# Nanobody variants against the bacterial UPF0102 protein C8P69_1077

Target, UPF0102 protein C8P69_1077: MRREADPRRTAAVARGRVAEGFAMLLLLAKGYRILARRWRGAGAEIDIIARRGDVVVFVEVKARASMDLAELALAAPQRRRITAAADAYLARHPHQARGHRRYDMILVSQGGWPRHIEGAFDADV

Starting nanobody (VHH), numbered sequentially along the chain: QLQLVESGGGLVQAGGSMRLSCAASRNISTVVMGWHRQAPGKQRELVAKIIDDLPLYADSVKGRFTISRDNTKNTVYLQMNSLKVEDTAVYYCAAFDRPTAEKYWGQGTQVTVSS

The predicted pose of the binder on its target:
Amino acid sequence: MRREADPRRTAAVARGRVAEGFAMLLLLAKGYRILARRWRGAGAEIDIIARRGDVVVFVEVKARASMDLAELALAAPQRRRITAAADAYLARHPHQARGHRRYDMILVSQGGWPRHIEGAFDADV
Amino acid sequence: QLQLVESGGGLVQAGGSMRLSCAASRNISTVVMGWHRQAPGKQRELVAKIIDDLPLYADSVKGRFTISRDNTKNTVYLQMNSLKVEDTAVYYCAAFDRPTAEKYWGQGTQVTVSS
């Protein structure tokens, strides 16, 4: 049973879902296969999990990043949470653990093209 | 395969400046280039990386270090200003090839900041 949200929360959720929709279309156009959406594990949520060839990609979608581009560097606590969730996903889907993993960010703006930042962060060196 | 050749390290006094360079053996247009460092007894940490034209910095170096790249020379630079003794470390050039998700490392160059 789906929960009904008030108009303000619905509008915020709708903006996030629109950005996620554009991100999924971009990934599909680039030849990725979508494995999961809004996957929860280890206390965090991964917006999109996708695969292309030997690379499984864990994607964070942001609706128009602020002018502060340091958000990618400031993602350290979020990086840890996302990598823990990715570990949990791969533990439950061991076939997908083969090859390489990559952590991406997709920035979606109104009126502009989505920006796909492949390898936006790395869990190790 | 991607080979990385670093240059520019050495000894510098606190408050001084130093520029590191890292030349790549092939085109870096699809590659995330960056710098990591490892101080004695500590784990290697990201210092800066550049994704296309987007530079990203560790909090400890913001405002003092600048990463840039020249795709025509397949080279990435790290300009380090206002150096502190705690910046003393071996600095490694790193490359992450986005299509393959493979990682490559340079040999490391020592930066020593004396008081």
């Amino acid at each position: 049973m789906r929960r009904e949200a008030d108009p303000r929360r619905t509008a915020a959720v709708a903006r996030g879902r629109v950005a996620e929709g554009f991100a999924m279309l971009l990934l599909l156009a680039k030849g990725y296969r979508i494995l999961a959406r809004r996957w929860r594990g280890a206390g965090a949520e991964i917006d999109i999990i996708a695969r292309r060839g030997d690379v499984v990609v864990f994607v964070e979608v942001k609706a128009r990043a602020s002018m502060d581009l340091a958000e990618l560097a400031l993602a350290a606590p979020q990086r840890r949470r996302i990598t823990a969730a990715a570990d949990a996903y791969l533990a439950r889907h061991p076939h997908q653990a083969r090859g390489h993993r990559r952590y991406d960010m997709i920035l979606v703006s109104q009126g502009g093209w989505p920006r796909h930042i492949e390898g936006a962060f790395d869990a190790d060196v | 395969q991607l080979q990385l050749v670093e240059s520019g390290g050495g000894l510098v006094q606190a408050g001084g400046s130093m520029r590191l360079s890292c030349a790549a053996s092939r085109n870096i247009s699809t590659v995330v280039m960056g710098w990591h460092r490892q101080a004695p007894g500590k784990q290697r940490e990201l210092v800066a990386k550049i994704i296309d034209d987007l530079p990203l910095y560790a909090d400890s170096v913001k405002g003092r270090f600048t990463i840039s790249r020249d795709n025509t020379k397949n080279t990435v630079y790290l300009q380090m200003n206002s150096l502190k003794v705690e910046d003393t470390a071996v600095y490694y050039c790193a490359a992450f090839d986005r299509p393959t998700a493979e990682k490559y490392w340079g040999q490391g160059t020592q930066v020593t900041v004396s008081s």

All structures and binding outcomes here were predicted from modelled interfaces, not measured.

## 1. I51T

Predicted affinity fell with I51T, a change in the binder's CDR2. In the starting design, which served as the first baseline, I51 lay against target I117 and A120, whereas the candidate could not be placed reliably. Threonine is shorter and carries a hydroxyl, which probably suited this nonpolar patch poorly.

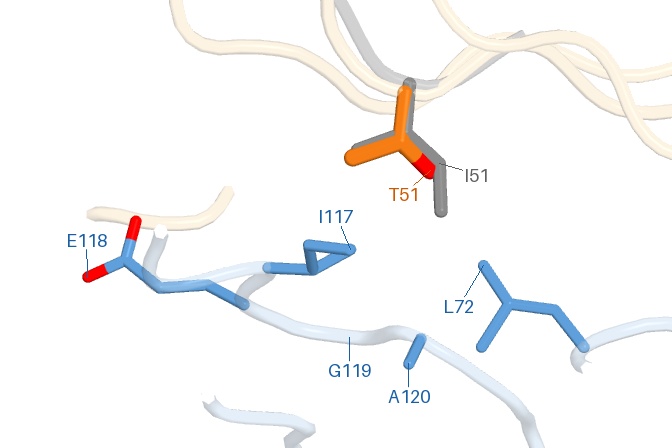
I51T laid onto the baseline pose near target I117 and A120, with the old side chain gray, the new one orange and target residues blue. Dashes in these pictures mark polar contacts in a single prediction; the text goes by what most predictions agree on, which may be fewer bonds.

## 2. K103L

The CDR3 change K103L underperformed the baseline in silico. The lysine had rested against target D122 and formed a salt bridge with it. Leucine offers an aspartate no complementary charge, a likely reason for the decline, although the new complex was too uncertain to inspect.

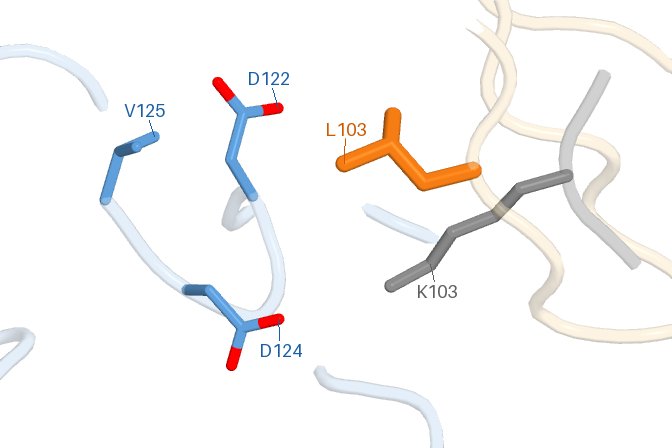
K103L beside target D122, D124 and V125.

## 3. D52N

D52N, in CDR2, ranked lower than the baseline. The aspartate had only grazed target R115, and the candidate had no dependable binding geometry. Asparagine keeps roughly the same shape without the negative charge, so attraction to the arginine may have mattered even without close contact.

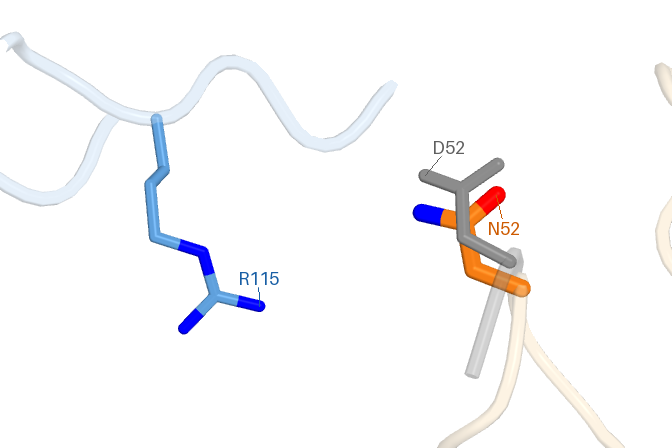
D52N with target R115.

## 4. I51Q

With I51Q, predicted affinity dropped. No trustworthy model showed what became of the isoleucine's contacts with target I117 and A120. Glutamine is flexible and ends in a polar amide, and its result, together with threonine's, suggested that this patch preferred a hydrocarbon side chain.

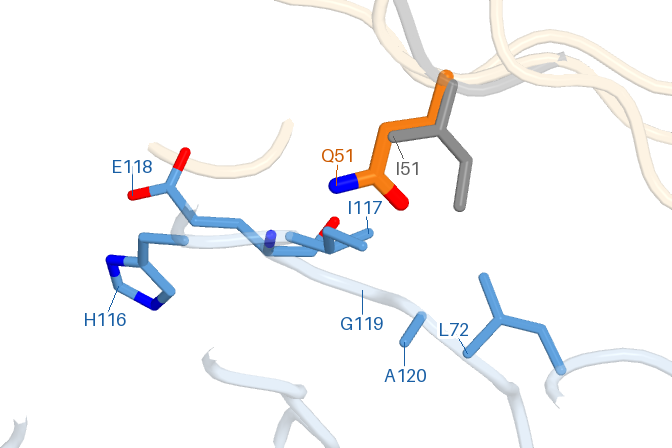
I51Q superimposed on the baseline pose, near target L72, I117 and A120.

## 5. A101D

The candidate carrying A101D in CDR3 underperformed in silico, leaving the starting design as the baseline. The alanine had nestled against target V55 and H100, while the aspartate's placement was unresolved. A larger, charged group would plausibly be hard to fit there and costly to strip of water beside a valine.

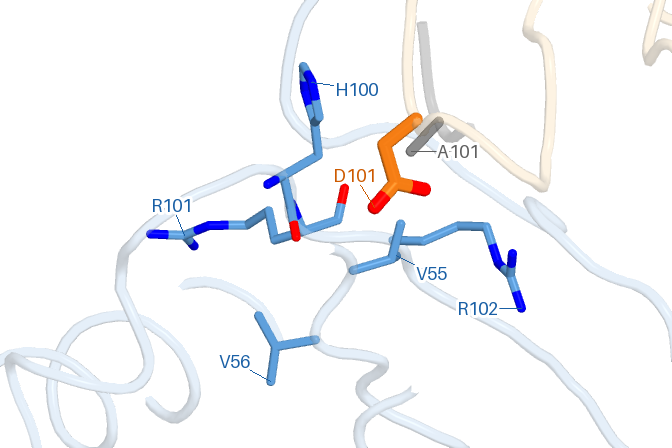
A101D overlaid on the baseline pose beside target V55, H100 and R102.

## 6. F96L

Predicted affinity rose sharply with the CDR3 change F96L, and this candidate became the baseline. Phenylalanine had contacted target R102 and G119, whereas leucine kept only R102. Elsewhere, binder R98 gained a hydrogen bond to the backbone of target E118 and binder A101 came against target R102, while binder D53 lost its salt bridge to target R115. Removing the ring may have let CDR3 settle better against the target's strands, so that the benefit came through neighboring residues.

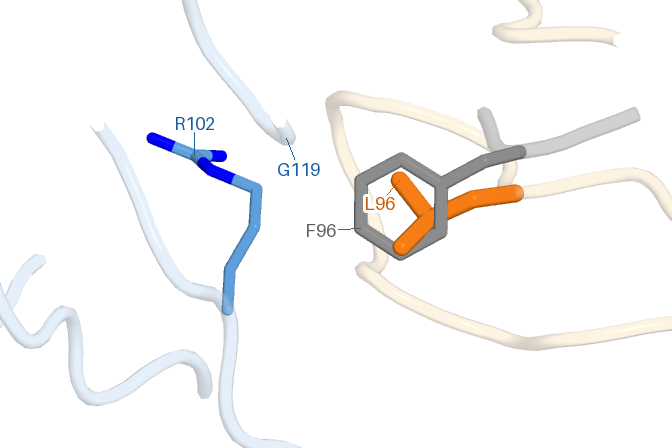
F96L next to target R102 and G119.

## 7. R98V

R98V ranked far lower than the new baseline. Binder R98 had hydrogen-bonded through its own backbone to target R102, and it had also lain along target E118 and bonded to that residue's backbone. The candidate yielded no credible arrangement. A short, branched valine probably could not replace the reach and hydrogen-bond donors of arginine.

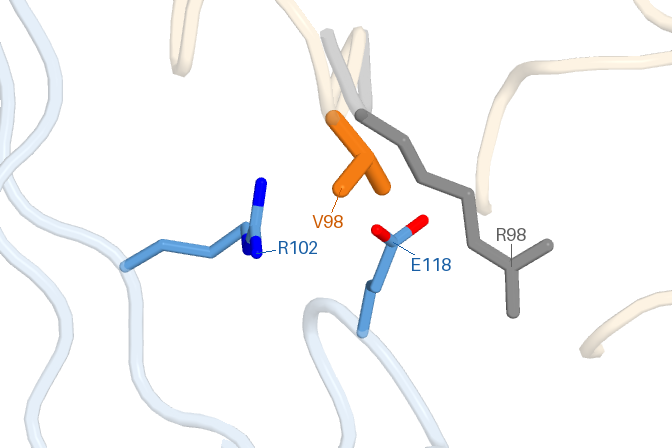
R98V placed on the baseline pose, with target R102 and E118.

## 8. L96W

Predicted affinity fell steeply with L96W. Leucine had sat against target R102, but with tryptophan the binder's position was uncertain. Aromatic rings can stack favorably on arginine, yet both phenylalanine and tryptophan trailed leucine here, which pointed to limited room at this part of CDR3.

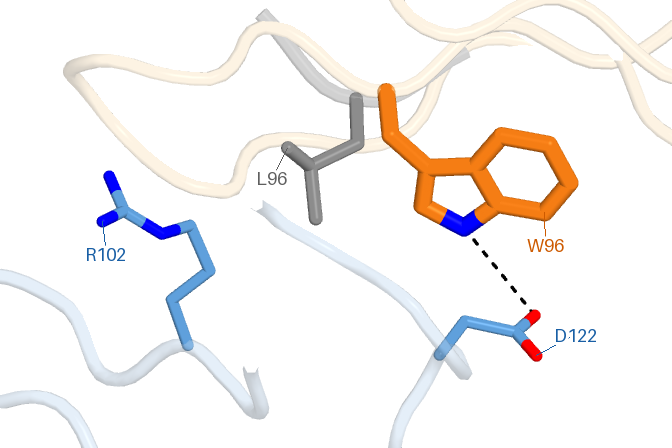
L96W near target R102 and D122.

## 9. A101M

A101M underperformed the baseline in silico by a wide margin. The alanine had fitted among target V55, H100 and R102, and no reliable complex emerged for its replacement. Methionine is uncharged and nonpolar, so the result suggested that extra size alone could disturb this close approach.

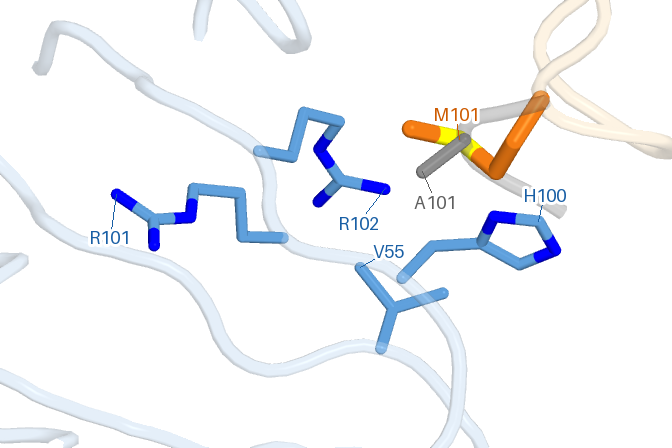
A101M among target V55, H100, R101 and R102.

## 10. E102K

The charge reversal E102K, in the binder's CDR3, outperformed the baseline in silico and was carried forward with F96L. Glutamate and lysine both leaned on target H100, so the contacts did not explain the gain. A longer-range electrostatic effect was possible, but no new salt bridge was evident at this position.

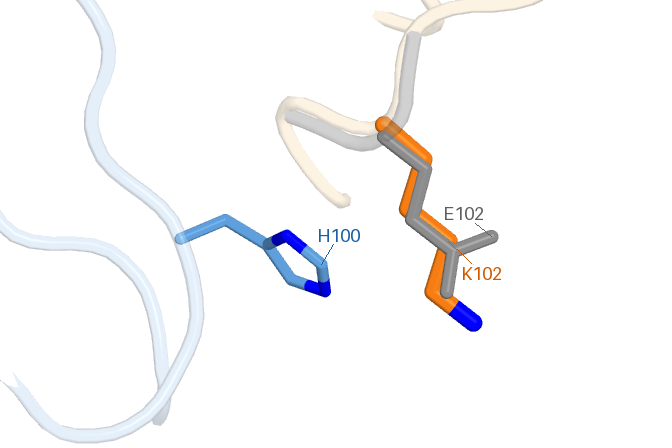
Binder change E102K alongside target H100.

## 11. A101P

Against the F96L/E102K baseline, A101P ranked far lower. Alanine had pressed against target V55 and R102, whereas proline only brushed target H100 and R101. Binder R98 lost its backbone hydrogen bond to target R102, and binder K102 left target H100.

New contacts did not compensate: binder D53 formed a salt bridge with target R115, binder L54 met target I117, and binder K103 met target D124. Proline adds bulk and restricts the backbone, and it probably shifted CDR3 out of its close fit.

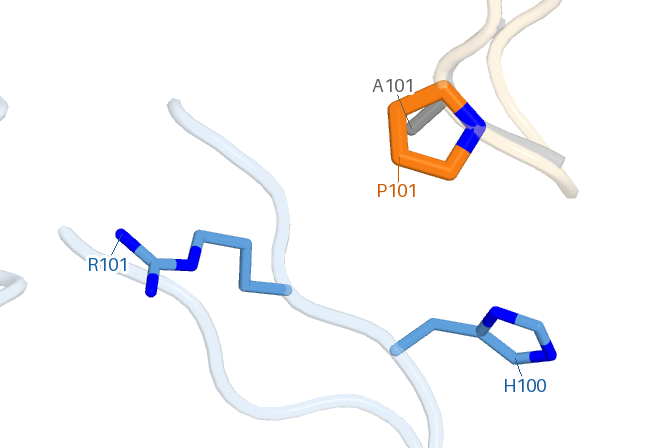
A101P near target H100 and R101, with the old binder laid onto the new pose.

## 12. I51V

Predicted affinity was essentially unchanged by I51V, and the baseline kept isoleucine. Valine retained the contact with target I117 but gave up the one with A120. It is about the size of threonine, which had ranked lower in the starting background, so nonpolar character appeared to matter more than the full length of isoleucine.

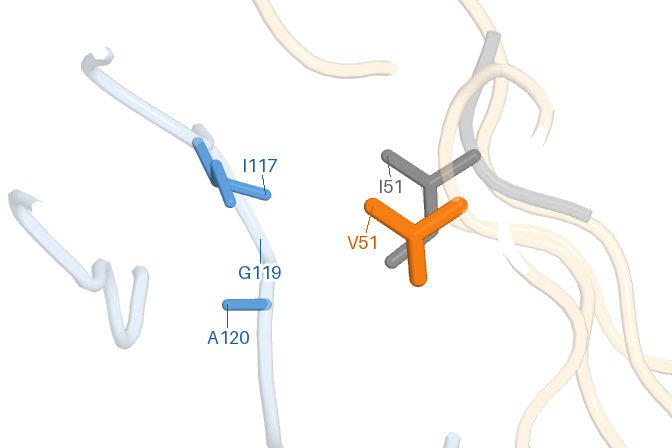
I51V with target I117, G119 and A120.

## 13. A101Q

A101Q brought a large fall in predicted affinity. Where alanine had made close contact with target V55 and R102, glutamine gave no clearly defined complex. Its amide can form hydrogen bonds, but a side chain about as long as methionine probably faced the same shortage of space.

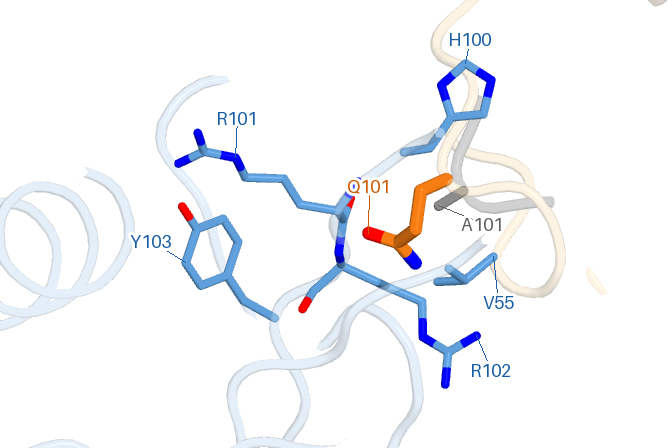
A101Q mapped onto the baseline pose, near target V55, H100 and R102.

## 14. A101V

The A101V candidate ranked far below the baseline. It could not be positioned with confidence, so the fate of alanine's contacts with target V55 and R102 was unknown. Valine is a modest, nonpolar enlargement, but it branches right beside the backbone, and even that seemed to be more than the site could accommodate.

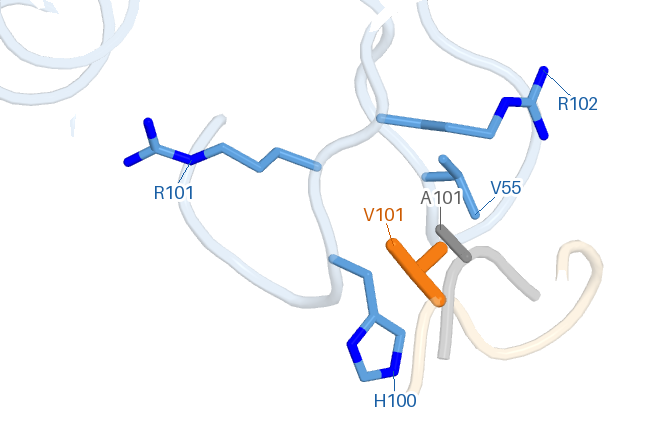
A101V beside target V55, H100, R101 and R102.

## 15. I51F

I51F heavily underperformed in silico. Phenylalanine touched target I117 and A120 just as isoleucine had, but over in CDR3, binder R98 lost its hydrogen bond to the backbone of target E118. The ring may have nudged the binder away from this stretch of the target. Hydrophobicity alone did not appear sufficient at binder position 51 without a compact shape.

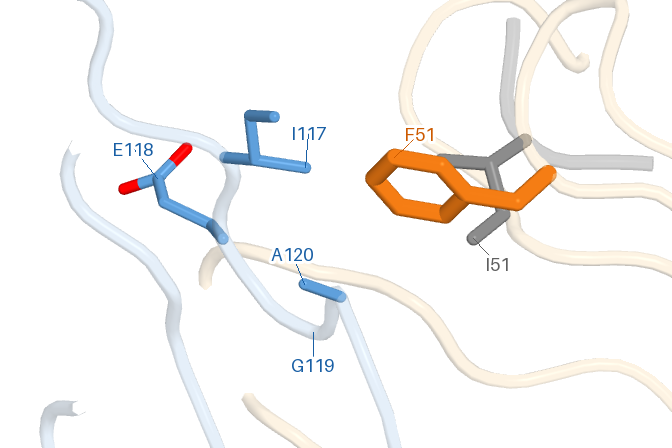
I51F along target I117, E118, G119 and A120.

## 16. L54E

Predicted affinity rose with the CDR2 change L54E, which joined F96L/E102K in the baseline. Leucine had rested on target L69. Glutamate kept that contact and added a salt bridge to target R115, although it also came near the like charge of target D68. Binder I51 and L56 both gained contact with target L69, while binder K103 lost a salt bridge to target D124. The new charge pair and the closer packing around L69 plausibly outweighed those costs.

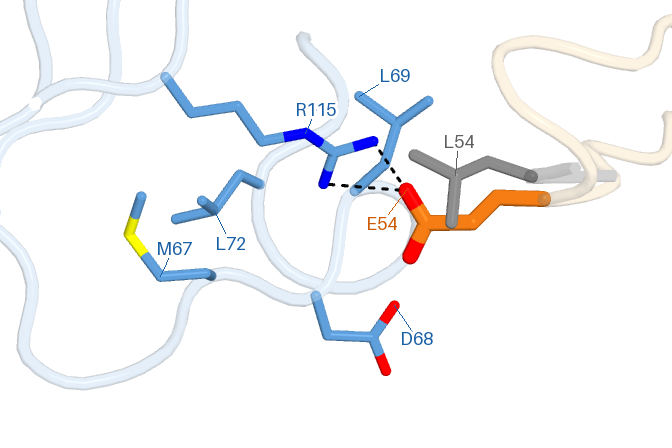
L54E among target D68, L69, L72 and R115.

## 17. R98Y

R98Y ranked much lower than the F96L/E102K/L54E baseline. The arginine had still been hydrogen-bonded to target R102 and E118 and had lain against the latter, while the candidate's binding mode was unresolved. Tyrosine has more reach than valine, but it is rigid and uncharged, and probably could not reproduce the way arginine engaged E118.

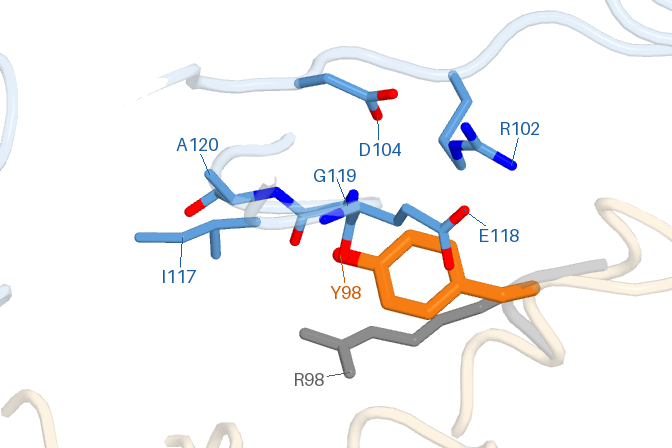
R98Y set onto the baseline pose, near target R102, D104 and E118.

## 18. L96Y

With L96Y, predicted affinity fell a long way. In this baseline the leucine only skimmed target R102 and G119, and the tyrosine candidate produced no convincing complex. With so little direct contact to lose, crowding by the ring seemed the likelier cause, in keeping with the results for phenylalanine and tryptophan.

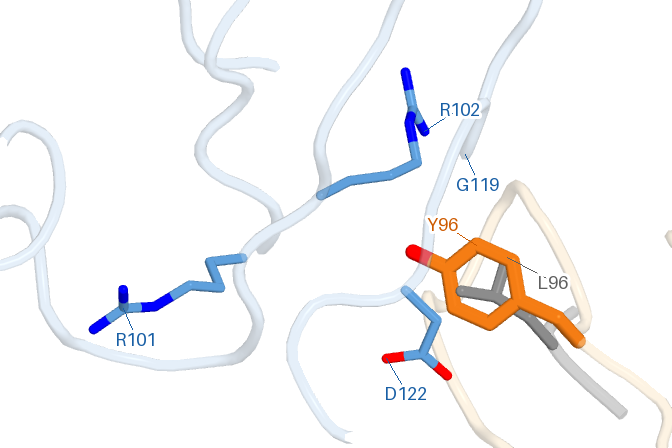
L96Y near target R101, R102, G119 and D122.

## The resulting design

The best candidate overall was F96L/E102K/L54E. It ranked far higher than the starting design, and its interface was predicted with confidence.

Final sequence: QLQLVESGGGLVQAGGSMRLSCAASRNISTVVMGWHRQAPGKQRELVAKIIDDEPLYADSVKGRFTISRDNTKNTVYLQMNSLKVEDTAVYYCAALDRPTAKKYWGQGTQVTVSS

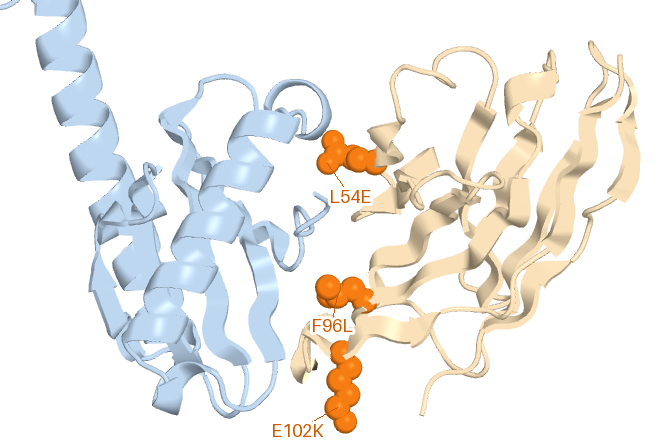
The whole final complex, with the target pale blue, the binder pale orange and the side chains changed by F96L/E102K/L54E as orange spheres.

## What the predictions favored for this target

In CDR3, the predictions favored a close fit against the target's strands. Binder R98 supplied hydrogen bonds to target R102 and E118, and neither valine nor tyrosine could stand in for it. Binder position 101, facing target V55, H100 and R102, did best with the small alanine. Leucine was preferred to every aromatic tried at binder position 96, despite making little contact itself. Lysine was favored at binder position 102, against target H100, and at position 103, where it paired with target D122.

In CDR2, they favored compact nonpolar side chains alongside acidic ones. Isoleucine and valine served about equally at binder position 51. In the final model, I51 contacted target L69 and A120, while binder L56 covered target L69 and A70 and binder K49 hydrogen-bonded to the backbone of target A120, although L56 and K49 were never varied. Binder D52 and E54 both formed salt bridges with target R115.

The changes to avoid, by these predictions, were polar or aromatic side chains at binder position 51, aromatic rings at 96, replacement of the arginine at 98, anything larger than alanine at 101, and removal of the charge at 52 or 103.